Mutational analysis of a nanobody modelled against a bacterial thioesterase

The starting design is a nanobody that sits against a helical face of its target, a thioesterase from Pseudomonadota.

Target sequence: MAAEVFIQRFLVAPGDIDELGHVNNIVYLRYAQEMAIAHWRSRALPEMVDAYVWVVTRHEVDYRAQLELGDEVEVRTWVDEAPRGPSWIRFVEVYKAGADKPSAQIKSNWVLLDAQTRRMKRVPPEMAARFMIDQNAG

Starting nanobody: QVQLQESGGGLVQPGGSLRLSCAASGSTSSIYMMGWYRQAPGKQRELVAAIFISGNTFYADSVKGRFTISRDNAKNTVYLQMNSLKPEDTAVYYCTAWDERSSKDYWGQGTQVTVSS

The two are predicted to dock like this:
């Protein structure tokens, strides 16, 4: 089993730009959060979305190249091979269209909580499996 | 509290188009994402399209290229333009809004879309 890579493309918007004319460093984290939410909701069962919430406890960001207004970007995200208890690492890479290397690389630690009690919950194996691809299904 | 009102469903022939609307009212200042789910008879509810407060959009693979989600910020309204409709698009379509502050999902009551000759 290998992690599913979830991909989104969009244009850098005026609201993403700081006073230096480049994508604000905090905006890369917003991209990562949007990708995580979309990926979660695309793969999780409806009852999982109702029963659980994810919160981030740590972001690590490497800023490698700048992005500007109107740049087309491709954002890729996938989860680590396995969760650890309630924790699961997610990777996000932000590419300028056509680039061989990402403009930013993001590693985030997410924690699963019960939606009502807000207590930490171990990531169920059946939930984790939904974010993997079956390499045997050719 | 957030209230969602859907409209625009109906019966349409294969290859036709429909536009769904969802108006949000109430305490909407912390809504981070709005979107559309659908549920066909005997199937689980699935995400169709979403739009974030930033304007970024997501589409399920099954509708990519045929459906477009958009938002009118002045009206607090989200639209789903559905083109090149197929019988497999037949479902009840639910508008949803996710409130970041409370981490709560709000749901509309659903609107039926039927694609049939």
């Amino acid at each position: 089993m290998a992690a599913e890579v979830f991909i989104q493309r969009f244009l850098v918007a005026p609201g993403d730009i700081d006073e230096l004319g480049h994508v604000n460093n905090i905006v890369y984290l917003r991209y990562a959060q949007e990708m995580a939410i979309a990926h979660w909701r695309s793969r999780a069962l409806p009852e999982m979305v109702d029963a659980y919430v994810w919160v981030v406890t740590r972001h690590e960001v490497d800023y490698r190249a700048q992005l500007e207004l109107g740049d087309e970007v491709e954002v890729r995200t996938w989860v680590d091979e396995a969760p650890r208890g309630p924790s699961w690492i997610r990777f996000v890479e932000v590419y300028k269209a056509g680039a061989d290397k990402p403009s930013a690389q993001i590693k985030s630690n997410w924690v699963l909580l019960d939606a009502q009690t807000r207590r930490m919950k171990r990531v169920p194996p059946e939930m984790a499996a939904r974010f993997m691809i079956d390499q045997n299904a050719g | 509290q957030v209230q969602l009102q859907e409209s625009g469903g109906g019966l349409v022939q294969p290859g036709g188009s429909l536009r769904l609307s969802c108006a949000a009212s109430g305490s909407t200042s912390s809504i981070y994402m709005m979107g559309w789910y659908r549920q066909a008879p005997g199937k689980q509810r699935e995400l169709v399209a979403a739009i974030f407060i930033s304007g970024n959009t997501f589409y399920a693979d099954s509708v990519k290229g045929r459906f477009t989600i958009s938002r009118d910020n002045a009206k607090n309204t989200v639209y789903l333009q559905m083109n090149s409709l197929k019988p497999e698009d037949t479902a009840v379509y639910y508008c949803t809004a996710w409130d970041e502050r409370s981490s709560k999902d709000y749901w509309g009551q659903g609107t039926q879309v039927t694609v049939s000759s």

Residues are numbered sequentially along each chain, without an antibody numbering scheme. The nanobody's CDR1 and CDR2 gather around target Glu34 and Ile37, CDR3 reaches target Arg41 and Arg118, and the framework leans on target Arg41 and Pro46. All structures and rankings here are computational predictions, with no experiment behind them. Each design mutates the baseline, the best nanobody so far, and is compared with it.

1. Tyr32→Ile + Asn56→His. In CDR1, Tyr32 hydrogen-bonds to target Gln33 and packs against Ile37; in CDR2, Asn56 lies on target Phe10 and hydrogen-bonds to Glu34. The design ranks lower. His56 keeps both contacts and adds target Tyr31, whereas Ile32 only grazes target Ile37, so the loss of tyrosine's reach and hydroxyl is the likelier cost.

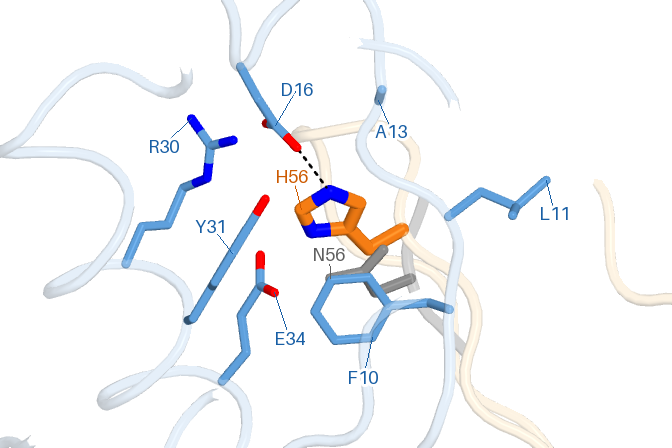
Asn56→His near target Phe10, Tyr31 and Glu34, with the old side chain in gray, the new one in orange and target residues in blue. Throughout, dashed lines are the polar contacts of just the one model drawn; only those that persist from model to model count as bonds in the text.

2. Phe58→Trp + Glu100→Asp. Phe58 of CDR2 rests on target Phe6, Ala38 and Ser42, while Glu100 of CDR3 brushes target Gln33. This design ranks far lower and cannot be placed confidently on the target. The larger indole may not fit where the phenyl ring sits.

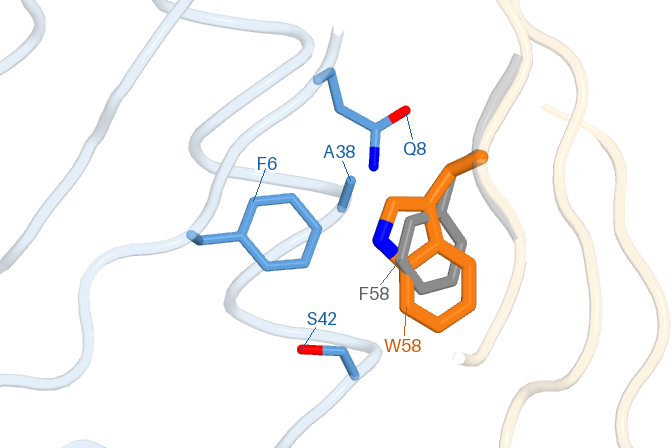
Phe58→Trp beside target Phe6, Ala38 and Ser42.

3. Thr57→Ser + Glu100→Thr. Both residues are peripheral, Thr57 of CDR2 skimming target Gln8 and Glu100 target Gln33. The pair ranks higher and becomes the baseline. Ser57 still only skims Gln8, and Thr100 has no lasting partner. Elsewhere, the backbone of binder Tyr59 hydrogen-bonds to target Gln8 and binder Ser103 bonds to target Arg118, although binder Lys64 nears the like-charged target Arg9. The benefit may be indirect, through how the loops settle.

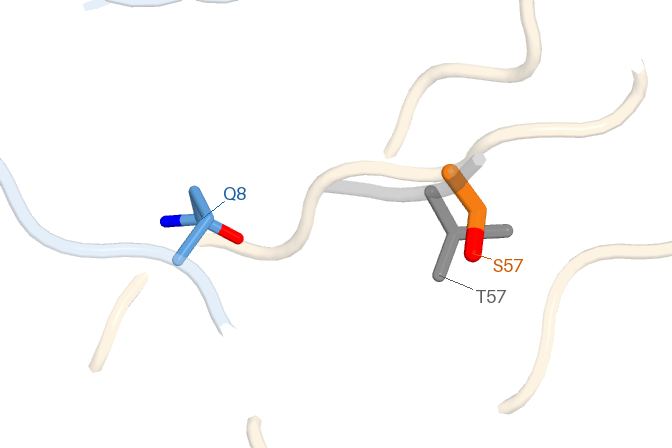
Thr57→Ser next to target Gln8.

4. Phe52→Tyr + Ser103→Gly. Phe52 of CDR2 packs against target Glu34 and Ile37, and Ser103 of CDR3 hydrogen-bonds to target Arg118. The result ranks far lower, with no reliable pose. An added hydroxyl could crowd the target helix, while glycine removes a bonding group and may loosen CDR3.

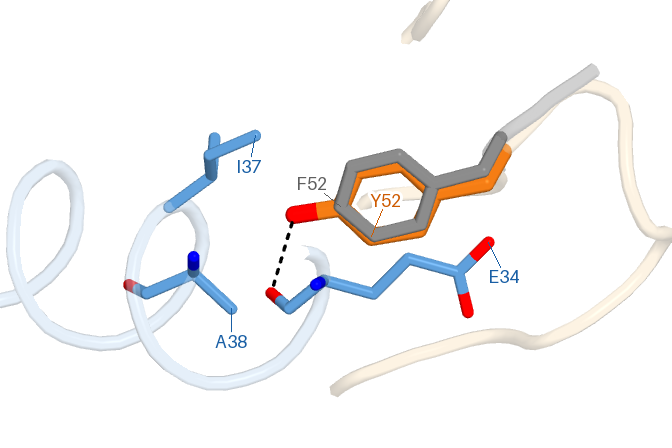
Phe52→Tyr against target Glu34, Ile37 and Ala38.

5. Phe52→Tyr + Asn56→Ser + Ser57→Thr. These CDR2 residues contact target Glu34 and Ile37, Phe10 and Glu34, and marginally Gln8, respectively. The combination ranks far lower, and its placement is uncertain. Thr57 was compatible with the starting pose, so suspicion falls on the recurring Tyr52 or on a serine too short to cover target Phe10.

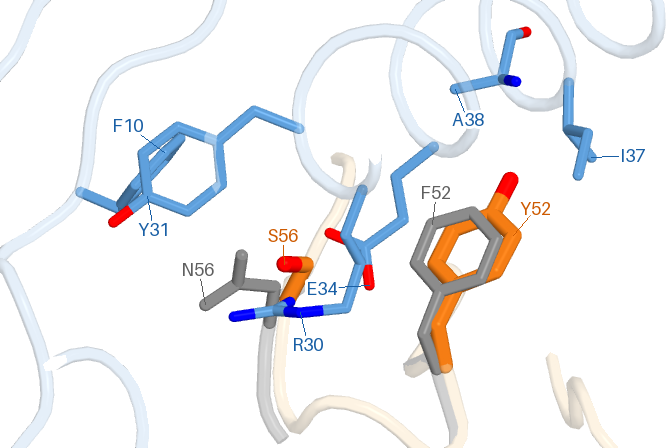
Phe52→Tyr + Asn56→Ser, overlaid on the baseline pose, near target Phe10, Glu34 and Ile37.

6. Tyr32→His + Asp105→Lys. Tyr32 hydrogen-bonds to target Gln33; Asp105 of CDR3 forms a salt bridge with target Arg41 but lies near the like-charged Asp50. Ranking far lower, the design has no dependable pose. Lysine might suit target Asp50 but would be expected to repel Arg41, and histidine lacks tyrosine's reach.

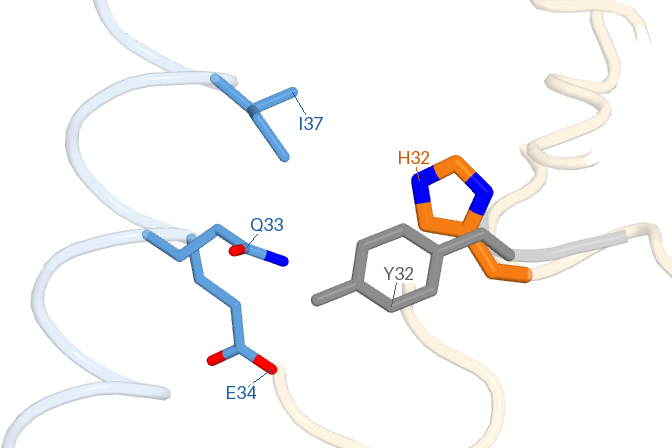
Tyr32→His, overlaid on the baseline pose, near target Gln33, Glu34 and Ile37.

7. Asn56→Ile + Arg101→Gly. Asn56 touches target Phe10 and bonds to Glu34, whereas Arg101 of CDR3 has no consistent contact. The design ranks higher and is the new baseline. Ile56 packs against target Phe10 and Tyr31, an aromatic patch that plausibly suits a hydrocarbon side chain, though Gly101, also without contacts, may contribute. Binder Tyr32 now bonds to and packs on target Glu34, and binder Arg45 pairs with target Asp50. Binder Leu47, Ser54 and Phe58 lose packing on target Arg41, Arg30 and Gln8, respectively.

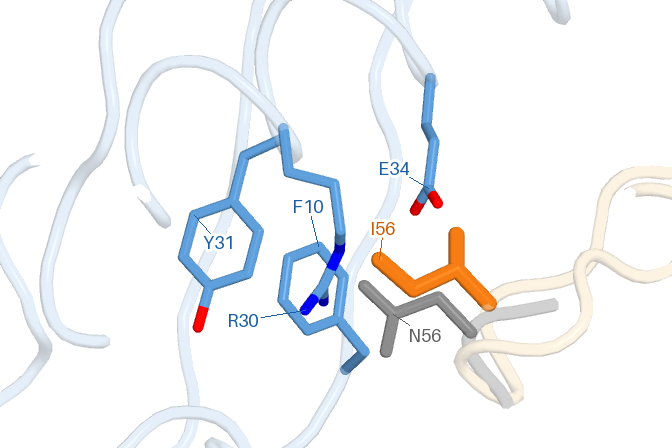
Asn56→Ile beside target Phe10, Tyr31 and Glu34.

8. Met33→Leu + Asp105→Ser. Both residues engage target Arg41, Met33 of CDR1 by packing and Asp105 by its salt bridge. The ranking is essentially unchanged, and the baseline stays. Leu33 preserves the packing and Ser105 hydrogen-bonds to Arg41, suggesting that the negative charge is dispensable. In the framework, Tyr37 and Trp107 reach target Pro46 and Tyr37 bonds to the target Arg41 backbone, but Arg45 loses its salt bridge to target Asp50.

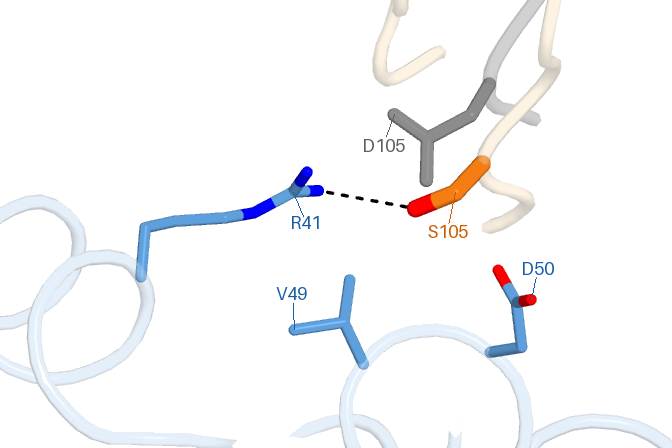
Asp105→Ser among target Arg41, Val49 and Asp50.

9. Phe52→Arg + Ser54→Asn. Phe52 covers target Glu34 and Ile37, and Ser54 of CDR2 hydrogen-bonds to that glutamate. The design ranks far lower, and no convincing complex emerges. Although arginine could in principle pair with target Glu34, it probably replaces the ring poorly against Ile37, and asparagine may be too long for serine's place.

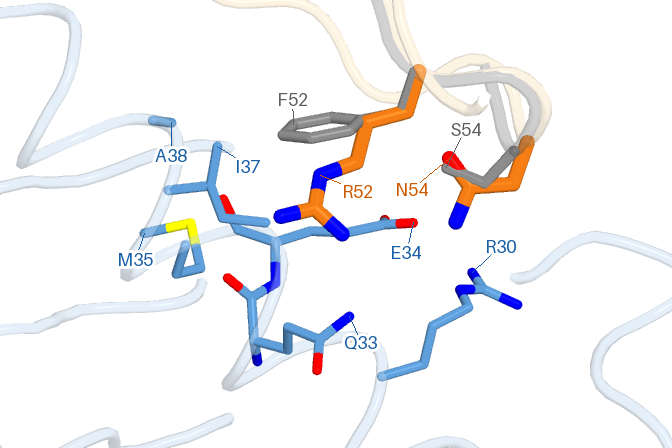
Phe52→Arg + Ser54→Asn, overlaid on the baseline pose, near target Arg30, Glu34 and Ile37.

10. Phe52→Tyr + Ile56→Asn + Gly101→Met. Phe52 lies on target Glu34 and Ile37, Ile56 on target Phe10 and Tyr31, and Gly101 has no stable partner. Together the mutations rank far lower, leaving the pose unresolved. Asn56 was accommodated earlier, whereas every design with Tyr52 has lost its pose, which implicates the hydroxyl without isolating it.

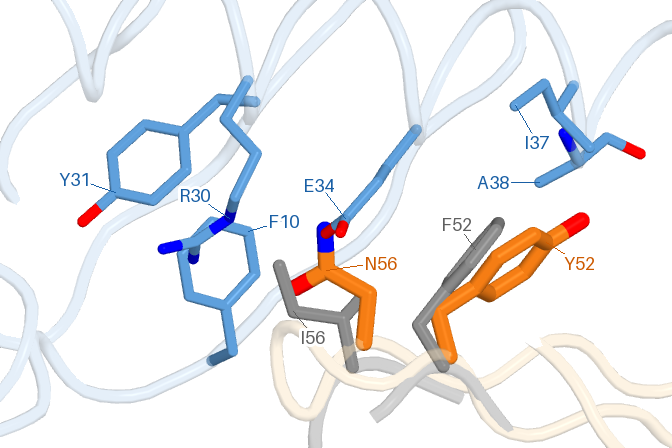
Phe52→Tyr + Ile56→Asn, overlaid on the baseline pose, near target Phe10, Tyr31, Glu34 and Ile37.

11. Tyr32→Asn + Ser57→Asn. Tyr32 both bonds to and packs against target Glu34, while Ser57 grazes target Gln8. This design ranks far lower. Asn32 scarcely reaches Glu34, and binder Ile56 loses target Tyr31. These losses apparently outweigh a backbone hydrogen bond from Asn57 to target Gln8 and new packing of binder Phe58 on target Ser42.

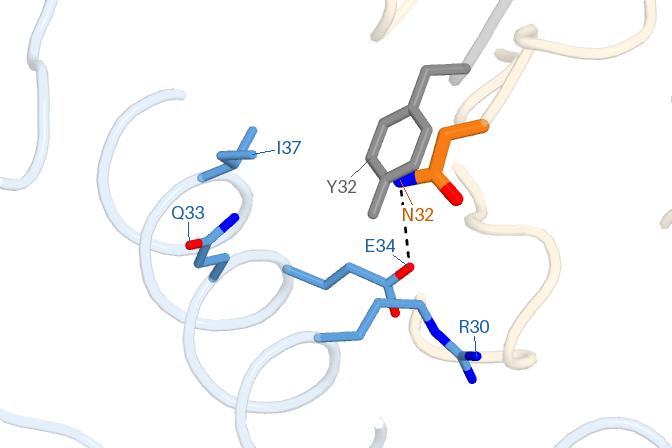
Tyr32→Asn near target Gln33, Glu34 and Ile37.

12. Ser54→Ile + Ile56→Leu. Ser54 hydrogen-bonds to target Glu34, and Ile56 sits on target Phe10 and Tyr31. The pair ranks far lower and finds no well-supported position. Isoleucine at 54 would put a bulky, nonpolar group beside a carboxylate, a likelier cause than the conservative leucine, although branching may matter at 56.

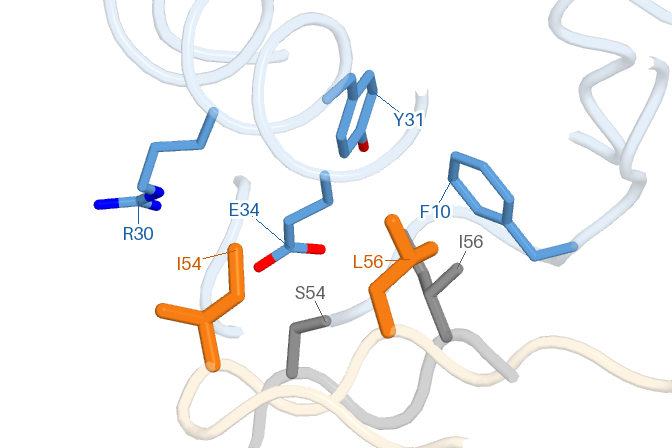
Ser54→Ile + Ile56→Leu near target Phe10, Tyr31 and Glu34.

13. Ser57→Asn + Asp105→Tyr. Ser57 lightly touches target Gln8, and Asp105 pairs with target Arg41 close to Asp50. Here the design ranks far lower, without a trustworthy pose. Asn57 allowed a pose in design 11, so the large ring at 105 may be the greater obstacle.

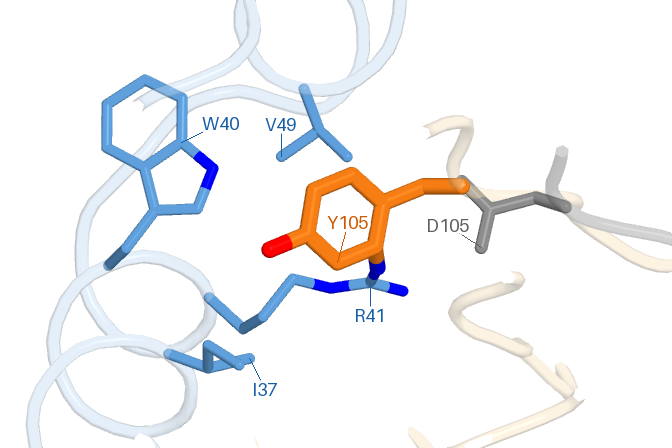
Asp105→Tyr near target Ile37, Trp40, Arg41 and Val49.

14. Ser57→Arg + Phe58→Pro. Ser57 borders target Gln8, and Phe58 now packs on target Ala38 and Arg41. The variant ranks far lower. Arg57 makes a backbone hydrogen bond to target Gln8, and Pro58 touches target Phe6 and Ala38 but not Arg41. Binder Tyr32, Phe52 and Ser54 gain packing on target Ile37, Ala38 and Phe10, respectively, yet Tyr32 loses its bond to target Glu34 and Ile56 leaves target Tyr31. Proline may distort CDR2, shifting it off its better contacts.

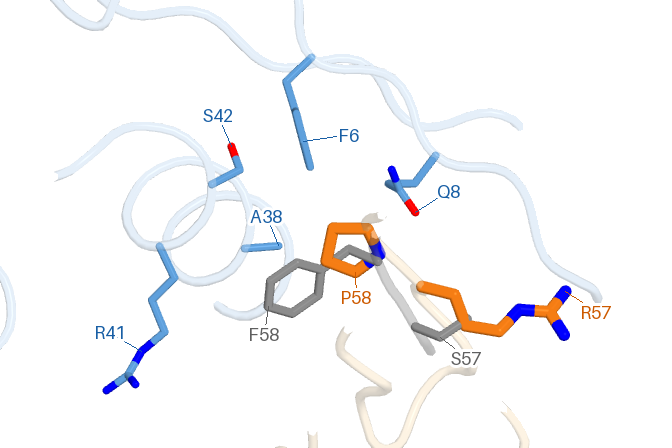
Ser57→Arg + Phe58→Pro near target Phe6, Gln8, Ala38 and Arg41.

15. Ser54→Thr + Phe58→Ile + Asp105→Met. Ser54 bonds to target Glu34, Phe58 covers target Ala38 and Arg41, and Asp105 pairs with that arginine. The design ranks far lower, and its orientation is undetermined. Losing both a flat ring and a polar partner at target Arg41 could explain this, but the three effects cannot be separated.

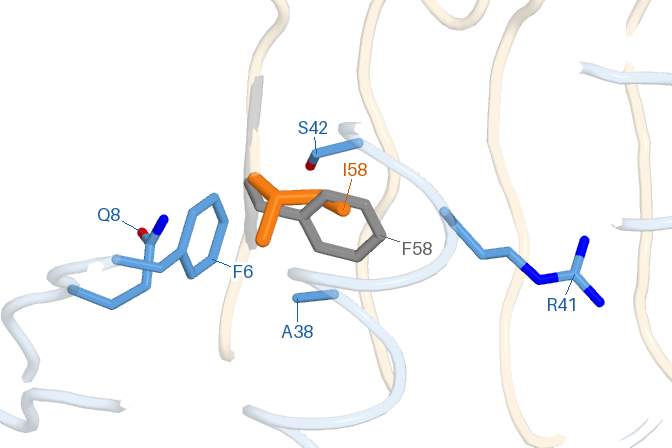
Phe58→Ile, overlaid on the baseline pose, near target Ala38, Arg41 and Ser42.

16. Tyr59→Ser + Thr100→Glu + Asp105→Asn. Tyr59 of CDR2 and Thr100 have no persistent contacts, while Asp105 pairs with target Arg41 near Asp50. The design ranks higher and replaces the baseline. Asn105 hydrogen-bonds to both target residues and packs on target Val49; its neutral amide probably relieves repulsion from Asp50. The other mutations may contribute, although Ser59 makes no steady contact and Glu100 only brushes target Gln33. Binder Tyr37 gains packing on target Pro46, while binder Trp107 and the Ser102 backbone bond to target Asp50 and Arg118, respectively. Binder Arg45 loses its salt bridge, and binder Trp98 leaves target Ile37.

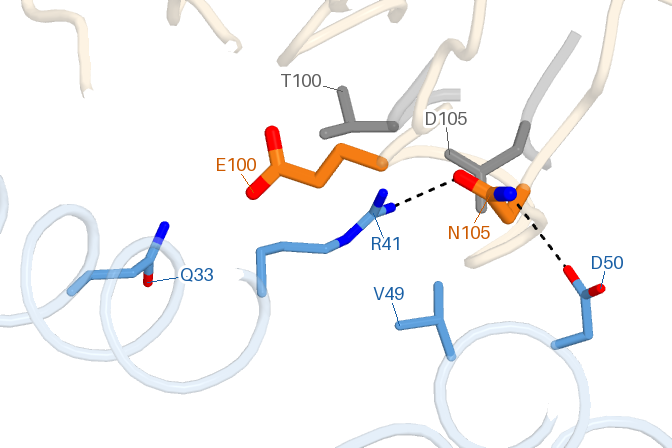
Thr100→Glu + Asp105→Asn near target Gln33, Arg41, Val49 and Asp50.

Design 16 is the best overall, ranking far higher than the start with a confidently predicted interface. It carries Asn56→Ile, Thr57→Ser, Tyr59→Ser, Arg101→Gly and Asp105→Asn.

Final nanobody: QVQLQESGGGLVQPGGSLRLSCAASGSTSSIYMMGWYRQAPGKQRELVAAIFISGISFSADSVKGRFTISRDNAKNTVYLQMNSLKPEDTAVYYCTAWDEGSSKNYWGQGTQVTVSS

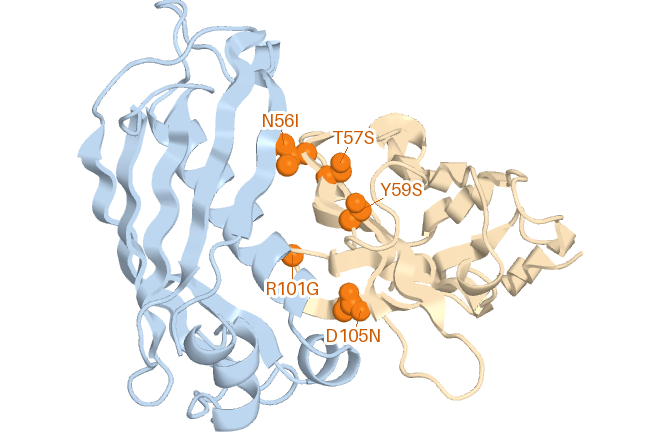
The final complex, with the target in pale blue, the binder in pale orange and side chains that differ from the start as orange spheres.

The predictions favor a binder that surrounds target Glu34 and Ile37 with the rings of Tyr32 and Phe52, while Tyr32 and the small Ser54 hydrogen-bond to the glutamate. Target Phe10 and Tyr31 appear to suit a nonpolar isoleucine at binder position 56. Binder Phe58 covers target Ala38 and Arg41, with methionine, or apparently leucine, at 33 also packing on the arginine. Between the target's oppositely charged Arg41 and Asp50, position 105 seems best served by a compact, neutral hydrogen-bonding residue such as asparagine. Framework Tyr37, Arg45 and Trp107 complete the interface at target Pro46 and Asp50.

The predictions disfavor replacing binder Tyr32, Phe52, Ser54 or Phe58, even with close analogues, and placing lysine, tyrosine or methionine at 105. Asparagine and arginine at 57 likewise appear only in lower-ranking designs. Because every design combines mutations, these preferences remain inferences about individual positions.